Stepwise changes to a nanobody against a conserved Sulfolobus acidocaldarius protein

Target, a conserved protein from Sulfolobus acidocaldarius (possibly one domain of it): MSELLKPGERERNEIIAYIQVLLDYLNDFISKHRSELIKLGVMSRLLKNISFISMHKYSPEIYMGEYWDEIVSVMNTLKKDPQLEKEIVEMNDILEKISELRKSFLQ

Starting nanobody, numbered sequentially rather than by an antibody scheme: QVKLEESGGGLVQAGGSLRLSCAASGSTDTILLRGWFRQAPGKEREFVADILLSLGITYYADSVKGRFTIYRDNYKNTVYLQMNSLKPEDTAVYYCNALDDDGDREYWGQGTQVTVSS

Here is the predicted structure of the unmutated complex.
Amino acid sequence: MSELLKPGERERNEIIAYIQVLLDYLNDFISKHRSELIKLGVMSRLLKNISFISMHKYSPEIYMGEYWDEIVSVMNTLKKDPQLEKEIVEMNDILEKISELRKSFLQ
Amino acid sequence: QVKLEESGGGLVQAGGSLRLSCAASGSTDTILLRGWFRQAPGKEREFVADILLSLGITYYADSVKGRFTIYRDNYKNTVYLQMNSLKPEDTAVYYCNALDDDGDREYWGQGTQVTVSS
């Protein structure tokens, strides 16, 4: 039953839940900062990864490698922009939770 | 090369509706976003709406949410902006835009005038 989930299945389900929260944040963030994201040169990178993750949301084994690394890389670039820092900080807790779950999932 | 051609602009009374069209031609396989910006006289060009072509996810400026709808026809390689409940402050030249996968390269149309009379 639910208490008999295999190792990794709990992490899978938690990753999926946190990924949905992250995607909702990113959609609002992109809507608010379109011109700035294009000026910083990260918009196409962000959109490609969002598209791939959204398409495969229920199969995190597909995107928790290089696509996740790319999202983290873009977020680290955005942290350096004073106008965006506050909103990136709000996403940090979600990113850290996913990163911790990822370690167990990719073992 | 991508070419964008707008149509559908015109004069309309406040409260009315218009539909803008943006046809794309050329090498469009790598286009990620299609959208609309607008520029009123003496103002900076501002974002209106985008559509992410891969998933159909839409993005809107706050000033147009609930009134404007962006949608696409992939067979005609055309993106539309349905503008309802138009207000005089919507008066502007509307430009369609495409964002390419390659280095965040943008393409712009020539613009179409929308004038909303009170």

Nothing here is measured: every structure and every effect on binding is a computed prediction.

1. Where does the D50K+N97Y variant land relative to the baseline, which is the best design so far and begins as the starting nanobody? Prediction: Below it. The binder's Asp50 (CDR2) forms a salt bridge with target Arg34, and its Asn97 (CDR3) hydrogen-bonds to the same arginine. The variant cannot be placed reliably on the target. Lysine may repel the arginine, and tyrosine may crowd it. Neither replacement is kept.

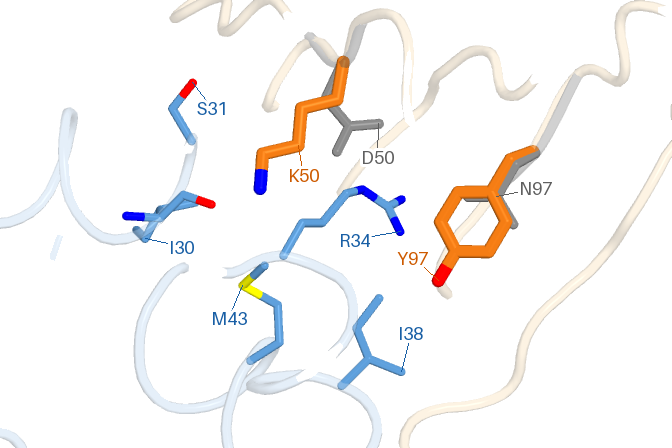
D50K+N97Y laid onto the baseline pose near target Ile30, Arg34 and Ile38, with old side chains gray, new ones orange and target residues blue. Dashes in these pictures mark polar contacts in a single prediction; the text follows the consensus of the predictions, so the two can differ.

2. Suppose L33E+L55Q were present. Would the nanobody become a poorer binder? Prediction: Yes, a much poorer one. In the baseline, Leu33 (CDR1) rests against target Leu47, while Leu55 (CDR2) grazes target Ser51 and Ser54. With both leucines made polar, no dependable binding arrangement emerges. A negative charge beside the target's leucine is one plausible cost. The baseline stands.

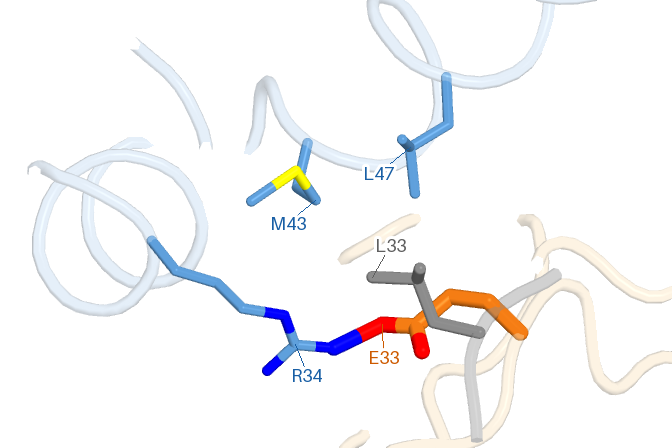
L33E with target Arg34, Met43 and Leu47.

3. Does the I57T+E106Q variant retain less affinity than the baseline? Prediction: No, it holds more. Position 57 (CDR2) only brushes target Asn27, before and after, but the binder's nearby Tyr59 gains a hydrogen bond to that residue. In CDR3, Gln106 gives up the glutamate's salt bridge to target Arg34 and most of its contact with target Ile38. That bridge is evidently dispensable, perhaps because the binder's Asp50 already pairs with the arginine. Both replacements enter the baseline.

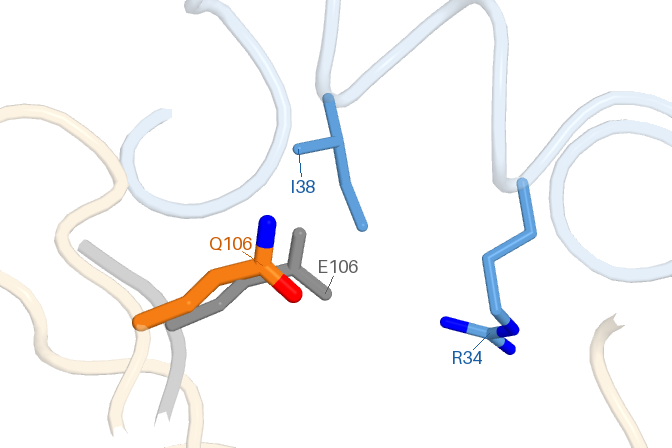
E106Q with target Arg34 and Ile38.

4. Does binding get worse or better with D100A+G103Q? Prediction: Most likely neither. Both positions lie in CDR3. Alanine at 100 skims target Ser44 just as aspartate does, and neither glycine nor glutamine at 103 makes a lasting contact. These side chains seem to contribute little, and the baseline is unchanged.

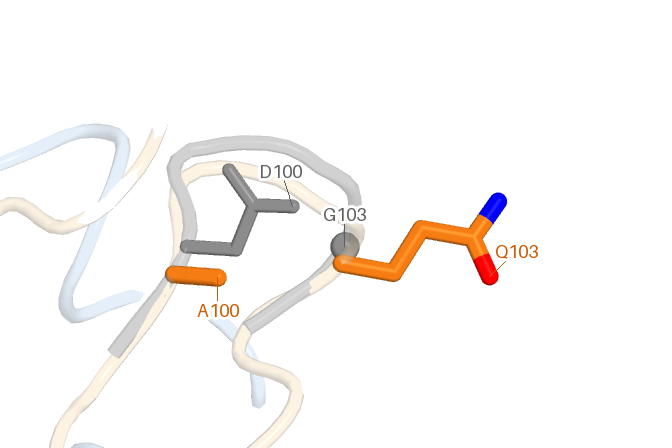
D100A+G103Q, with no target residue close enough to be drawn.

5. Does D50N+L55G+Y59H compromise binding? Prediction: Yes, severely. All three replacements fall in CDR2. They remove the charge that pairs with target Arg34, the leucine now lying against target Ser51, Ser54 and Met55, and the tyrosine that bonds to target Asn27 while covering Ile30, Ser31 and Arg34. The model finds no convincing fit, and any of these losses could be responsible. The variant is dropped.

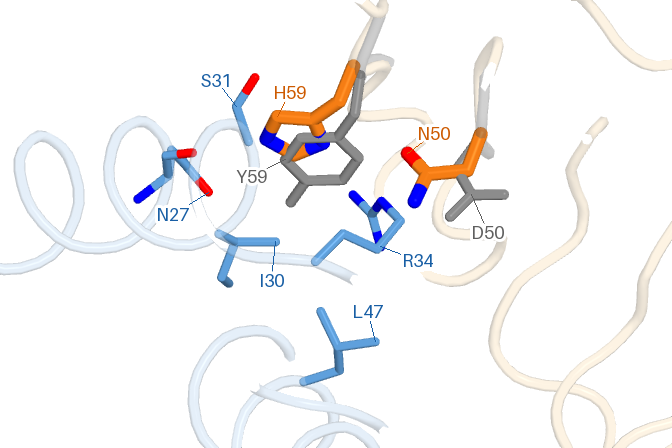
Y59H and D50N laid onto the baseline pose near target Asn27, Ile30, Ser31 and Arg34.

6. Where does S54D+D104L land relative to the baseline? Prediction: Far below it. The binder's Ser54 (CDR2) hydrogen-bonds to target Ser51. Its Asp104 (CDR3) nestles by the target's Gly41 loop, bonding to the backbone of Val42, Met43 and Ser44 and to the Ser44 side chain. A carboxylate suits exposed backbone amides at the start of a helix, whereas leucine cannot accept hydrogen bonds. That probably explains why the variant has no trustworthy placement, though S54D may contribute. Neither is kept.

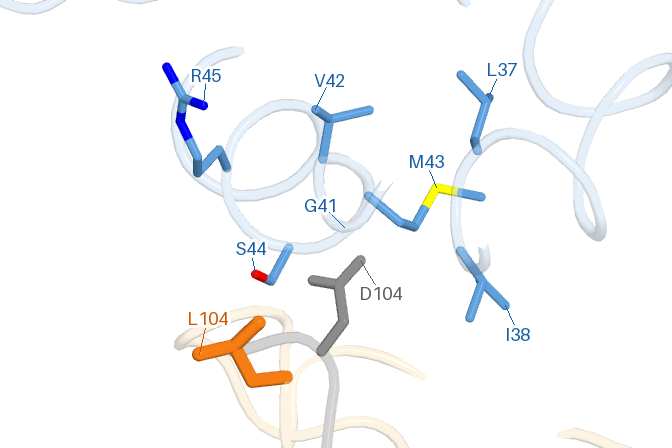
D104L laid onto the baseline pose near target Gly41, Val42, Met43 and Ser44.

7. With L32H+Q106Y, would the nanobody become a poorer binder? Prediction: Yes, by a wide margin. The binder's Leu32 (CDR1) lies across target Ser44, Leu47 and Lys48, while its Gln106 just reaches target Ile38. The variant's position on the target is uncertain. Histidine may be too polar to stand in for leucine, or tyrosine too bulky at 106. The baseline stays.

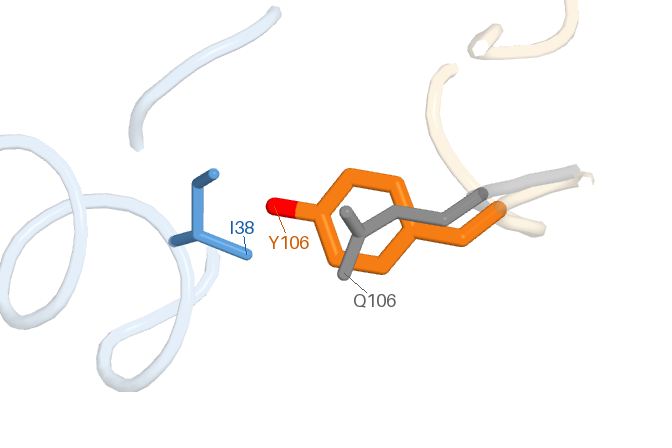
Q106Y laid onto the baseline pose beside target Ile38.

8. Does the L52Y+G103P variant retain less affinity than the baseline? Prediction: Yes, far less. The binder's Leu52 (CDR2) meets target Leu47, and its Gly103 has no persistent partner. No reliable complex is modelled. Tyrosine may push a hydroxyl into a nonpolar contact, and proline may restrict the CDR3 backbone right beside the binder's Asp104. Both are discarded.

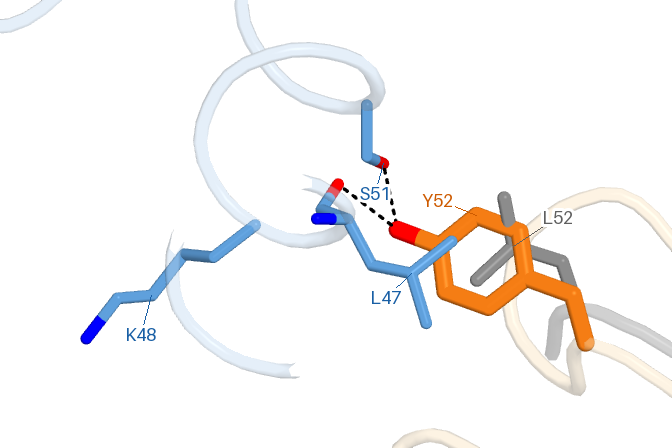
L52Y with target Leu47, Lys48 and Ser51.

9. Is binding worse or better with L32K+T57N+D101N? Prediction: Much worse, most likely. In the baseline, Leu32 and Asp101 (CDR3) both touch target Lys48, and Thr57 has only glancing contact with target Asn27. The variant cannot be positioned with confidence. Adding a positive charge and removing a negative one near the target's lysine could be unfavorable, as could losing the leucine's nonpolar contact. None is carried forward.

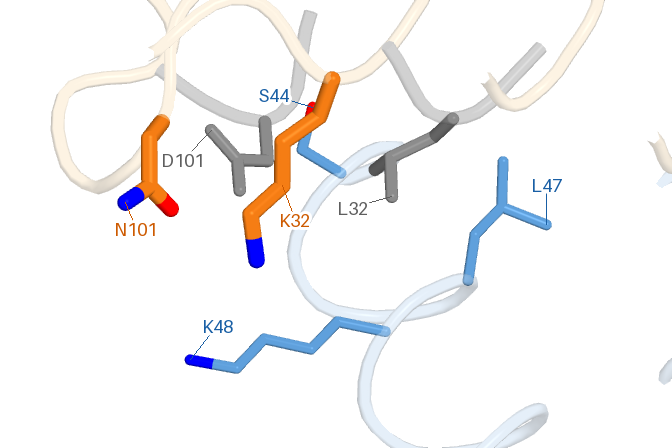
L32K and D101N with target Ser44, Leu47 and Lys48.

10. Does L33R+Y59S+D100P compromise binding? Prediction: No, binding is intact, although the nanobody shifts. Its residue 33 leaves target Leu47 and, as arginine, contacts target Ile30 and bonds to Asn27 and Ser31, but sits near the like charge of target Arg34. Its Ser59 trades the tyrosine's ring contacts for hydrogen bonds to target Asn27, Asp28 and Ser31, and its Pro100 grazes target Leu47 instead of Ser44. The binder's Phe47 and Asp50 gain contact with target Ser31, while Phe47 loses target Arg34 and Leu32 loses target Ser44 and Lys48. Gains and losses appear to cancel, so the baseline stays.

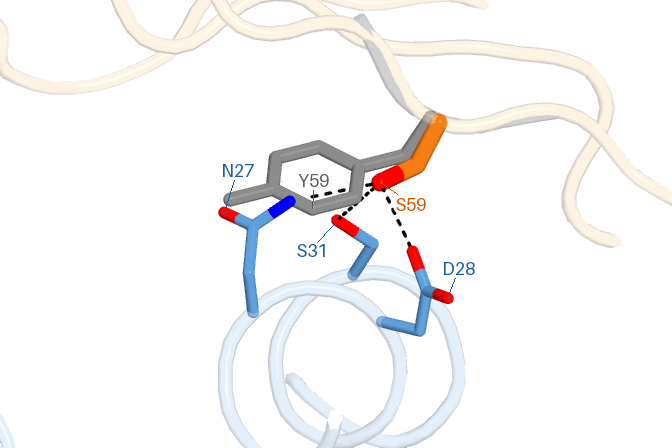
Y59S with target Asn27, Asp28 and Ser31, the old binder laid onto the new pose.

11. Where does L32Q+Y59D+Q106W land relative to the baseline? Prediction: A long way below it. The binder loses the leucine against target Leu47 and the aromatic ring over target Ile30, while a large tryptophan replaces the glutamine near target Ile38. The model settles on no credible arrangement. Reduced nonpolar contact at 32 and 59 is a reasonable suspect, though crowding at 106 is also possible. The variant is set aside.

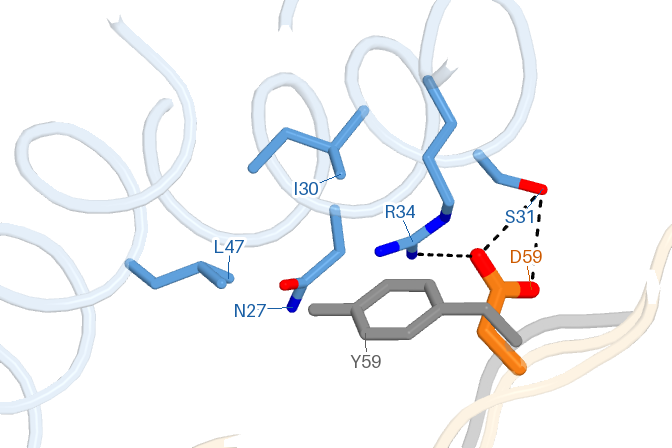
Y59D with target Asn27, Ile30, Ser31 and Arg34.

12. Suppose L33F+Y59R were present. Would the nanobody bind more poorly? Prediction: Yes, much more poorly. The binder's Phe33 keeps target Leu47 and adds Lys48, but its Arg59 abandons the tyrosine's site around target Asn27 and Ile30 for target Leu47. The binder's Leu32 loses target Leu47 and Lys48, and its Phe47 loses target Arg34. New contacts from Leu99 to target Ser44 and from Gln106 to target Arg34, the latter a hydrogen bond, apparently fail to compensate. The baseline is retained.

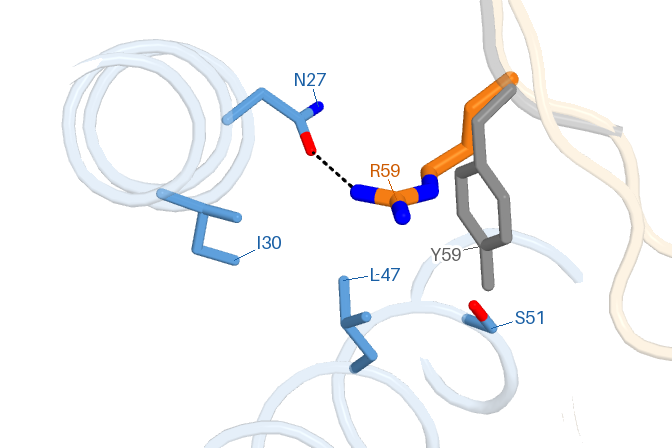
Y59R with target Asn27, Ile30, Leu47 and Ser51, the old binder laid onto the new pose.

13. Does the L52F+D100E variant retain less affinity than the baseline? Prediction: Yes, it retains less. The binder's Phe52 keeps target Leu47 and extends to Ser51, while its Glu100 loses the aspartate's faint contact with target Ser44. Elsewhere, the binder's Leu55 parts from target Ser54 and its Tyr59 no longer bonds to target Asn27. Those losses may outweigh the added ring contact, but which replacement causes them is unclear. The pair is not adopted.

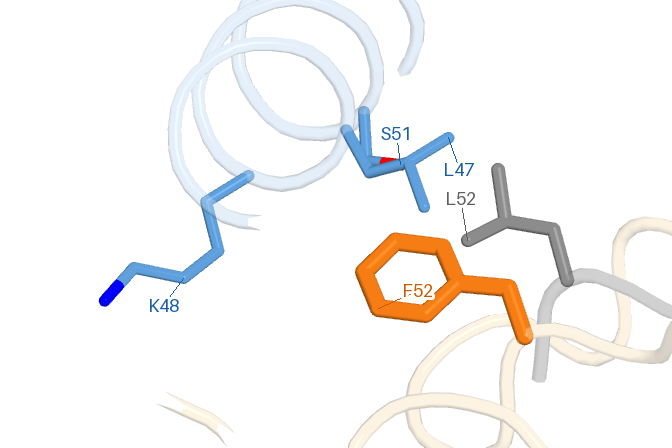
L52F with target Leu47, Lys48 and Ser51.

14. Does binding get worse or better with L55Y+Y59S? Prediction: Far worse, most likely. Tyrosine may be too large for the leucine's place against target Ser51, Ser54 and Met55, and serine removes the ring covering target Ile30. No well-defined complex results. Serine at 59 is tolerated in step 10, but with different accompanying replacements and a shifted pose, so it cannot be cleared here. The baseline holds.

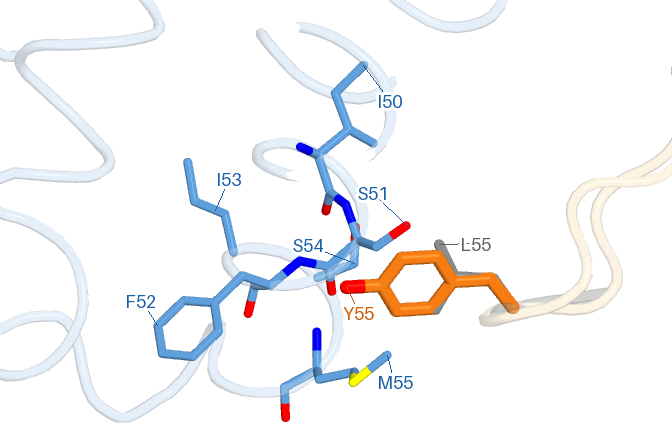
L55Y laid onto the baseline pose near target Ser51, Ser54 and Met55.

15. Does L52F+S54E+R105K compromise binding? Prediction: It doesn't; it strengthens it. The binder's Phe52 again spans target Leu47 and Ser51, and its Glu54 preserves the hydrogen bond to target Ser51. Position 105 (CDR3) stays clear of the target as either arginine or lysine, and the binder's Leu32 loses target Lys48. Broader coverage of the target helix may help, but step 13 shows that phenylalanine does not guarantee a gain. All three join the baseline.

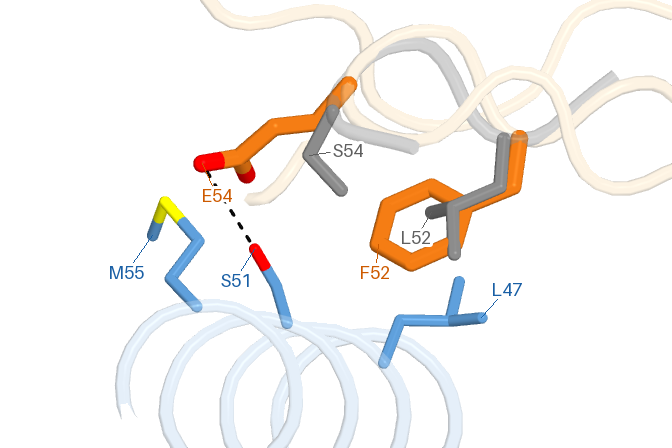
L52F and S54E with target Leu47, Ser51 and Met55.

16. Where does Y59D+D104Y land relative to the baseline? Prediction: Far below it. Aspartate at 59 cannot cover target Asn27, Ile30 and Ser31 as tyrosine does. Tyrosine at 104 is unlikely to reproduce the aspartate's compact hydrogen bonding to target Val42, Met43 and Ser44. The variant has no dependable placement, as in steps 6 and 11, which also alter one or the other position. Both replacements are rejected.

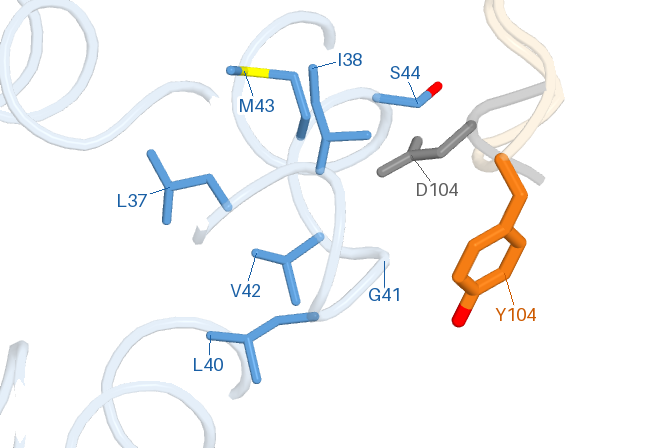
D104Y with target Gly41, Val42, Met43 and Ser44.

17. With N97S+G103D, would the nanobody become a poorer binder? Prediction: No, a better one. The binder's Ser97 gives up the asparagine's hydrogen bond to target Arg34, and its Asp103, like the glycine before it, has no stable contact. The contacts do not explain the gain, though they do suggest that this hydrogen bond is unnecessary. Both replacements pass into the baseline.

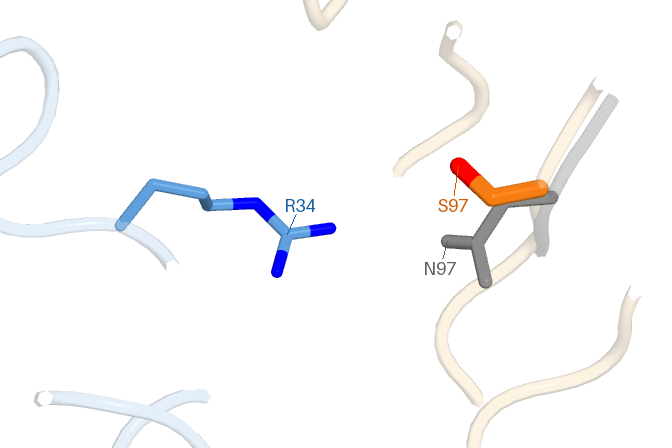
N97S with target Arg34.

18. Does the F52I+D101N variant retain less affinity than the baseline? Prediction: Yes, a great deal less. Branched isoleucine replaces the flat ring against target Leu47 and Ser51, and asparagine removes the negative charge beside target Lys48. The model cannot place the variant securely. D101N also features in the large loss at step 9, which hints that the charge matters, but it is never tried alone. The baseline is unchanged.

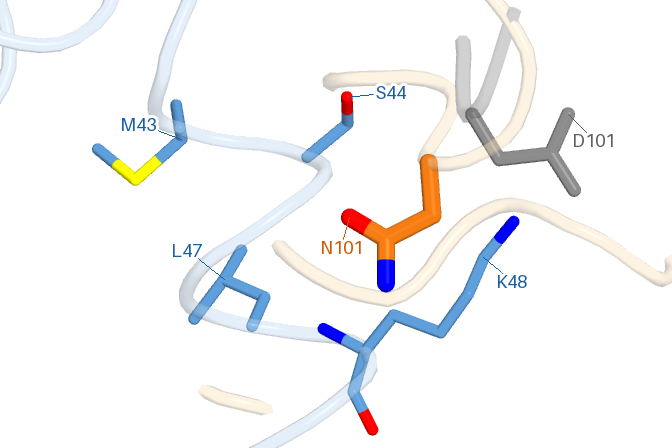
D101N with target Met43, Ser44, Leu47 and Lys48.

19. Is binding worse or better with F52L+E54S+Q106E? Prediction: Much worse, most likely. These replacements restore starting residues. The binder's Leu52 keeps target Leu47 but loses Ser51, its Ser54 still bonds to target Ser51, and its Glu106 regains the salt bridge to target Arg34. The binder's Leu32 trades target Leu47 for Lys48, and its Leu33 loses target Met43. The recovered bridge apparently cannot make up for thinner nonpolar contact. The reversions are not kept.

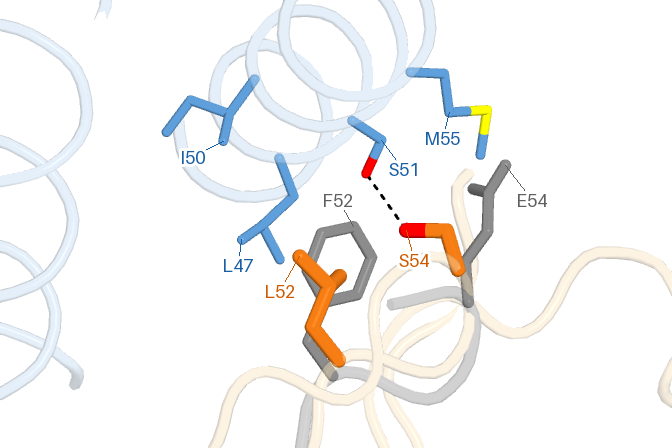
F52L and E54S with target Leu47, Ile50, Ser51 and Met55.

The best design overall comes from step 17 and carries L52F+S54E+I57T+N97S+G103D+R105K+E106Q. It has a confidently modelled interface and is predicted to bind far better than the start.

Final nanobody: QVKLEESGGGLVQAGGSLRLSCAASGSTDTILLRGWFRQAPGKEREFVADIFLELGTTYYADSVKGRFTIYRDNYKNTVYLQMNSLKPEDTAVYYCSALDDDDDKQYWGQGTQVTVSS

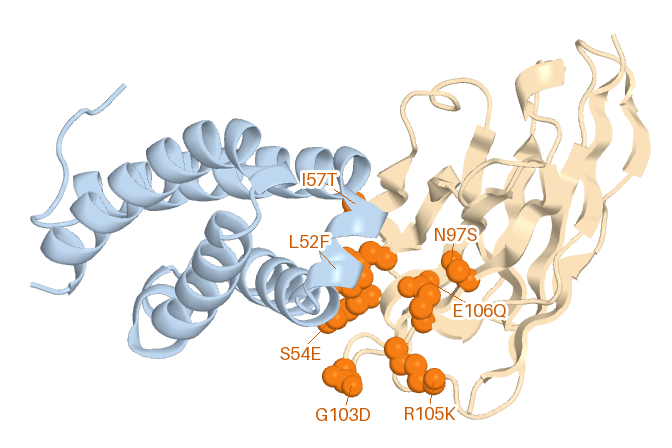
The whole final complex, with the target pale blue, the binder pale orange and side chains that differ from the start shown as orange spheres.

What does this target want from a binder? The predictions favor keeping aspartates at binder positions 50 and 104. Asp50 pairs with target Arg34, which also rests against the framework's Phe37 and Phe47, and Asp104 bonds to the target backbone from Val42 to Ser44. Aspartate at 101, beside target Lys48, also looks worth keeping. Further polar partners for target Arg34 seem optional, as the design scores its gains with glutamine at 106 and serine at 97.

The predictions also favor nonpolar cover for target Met43 and Leu47, supplied by the binder's Leu32, Leu33, Phe52 and Leu99. Along the same target helix, Glu54 provides a hydrogen bond to target Ser51 and Leu55 lies against target Ser54. On the other helix, the binder's Tyr59 combines a ring over target Ile30 and Ser31 with a hydroxyl for target Asn27.

They weigh against polar residues at binder position 32, removing the charge at 50, 101 or 104, large aromatics at 55 or 106, and proline at 103. Replacing Leu33 or Tyr59 breaks even only once, with a shift in pose. Because every step combines replacements, these preferences are inferred from groups of changes, and none is established for a single residue.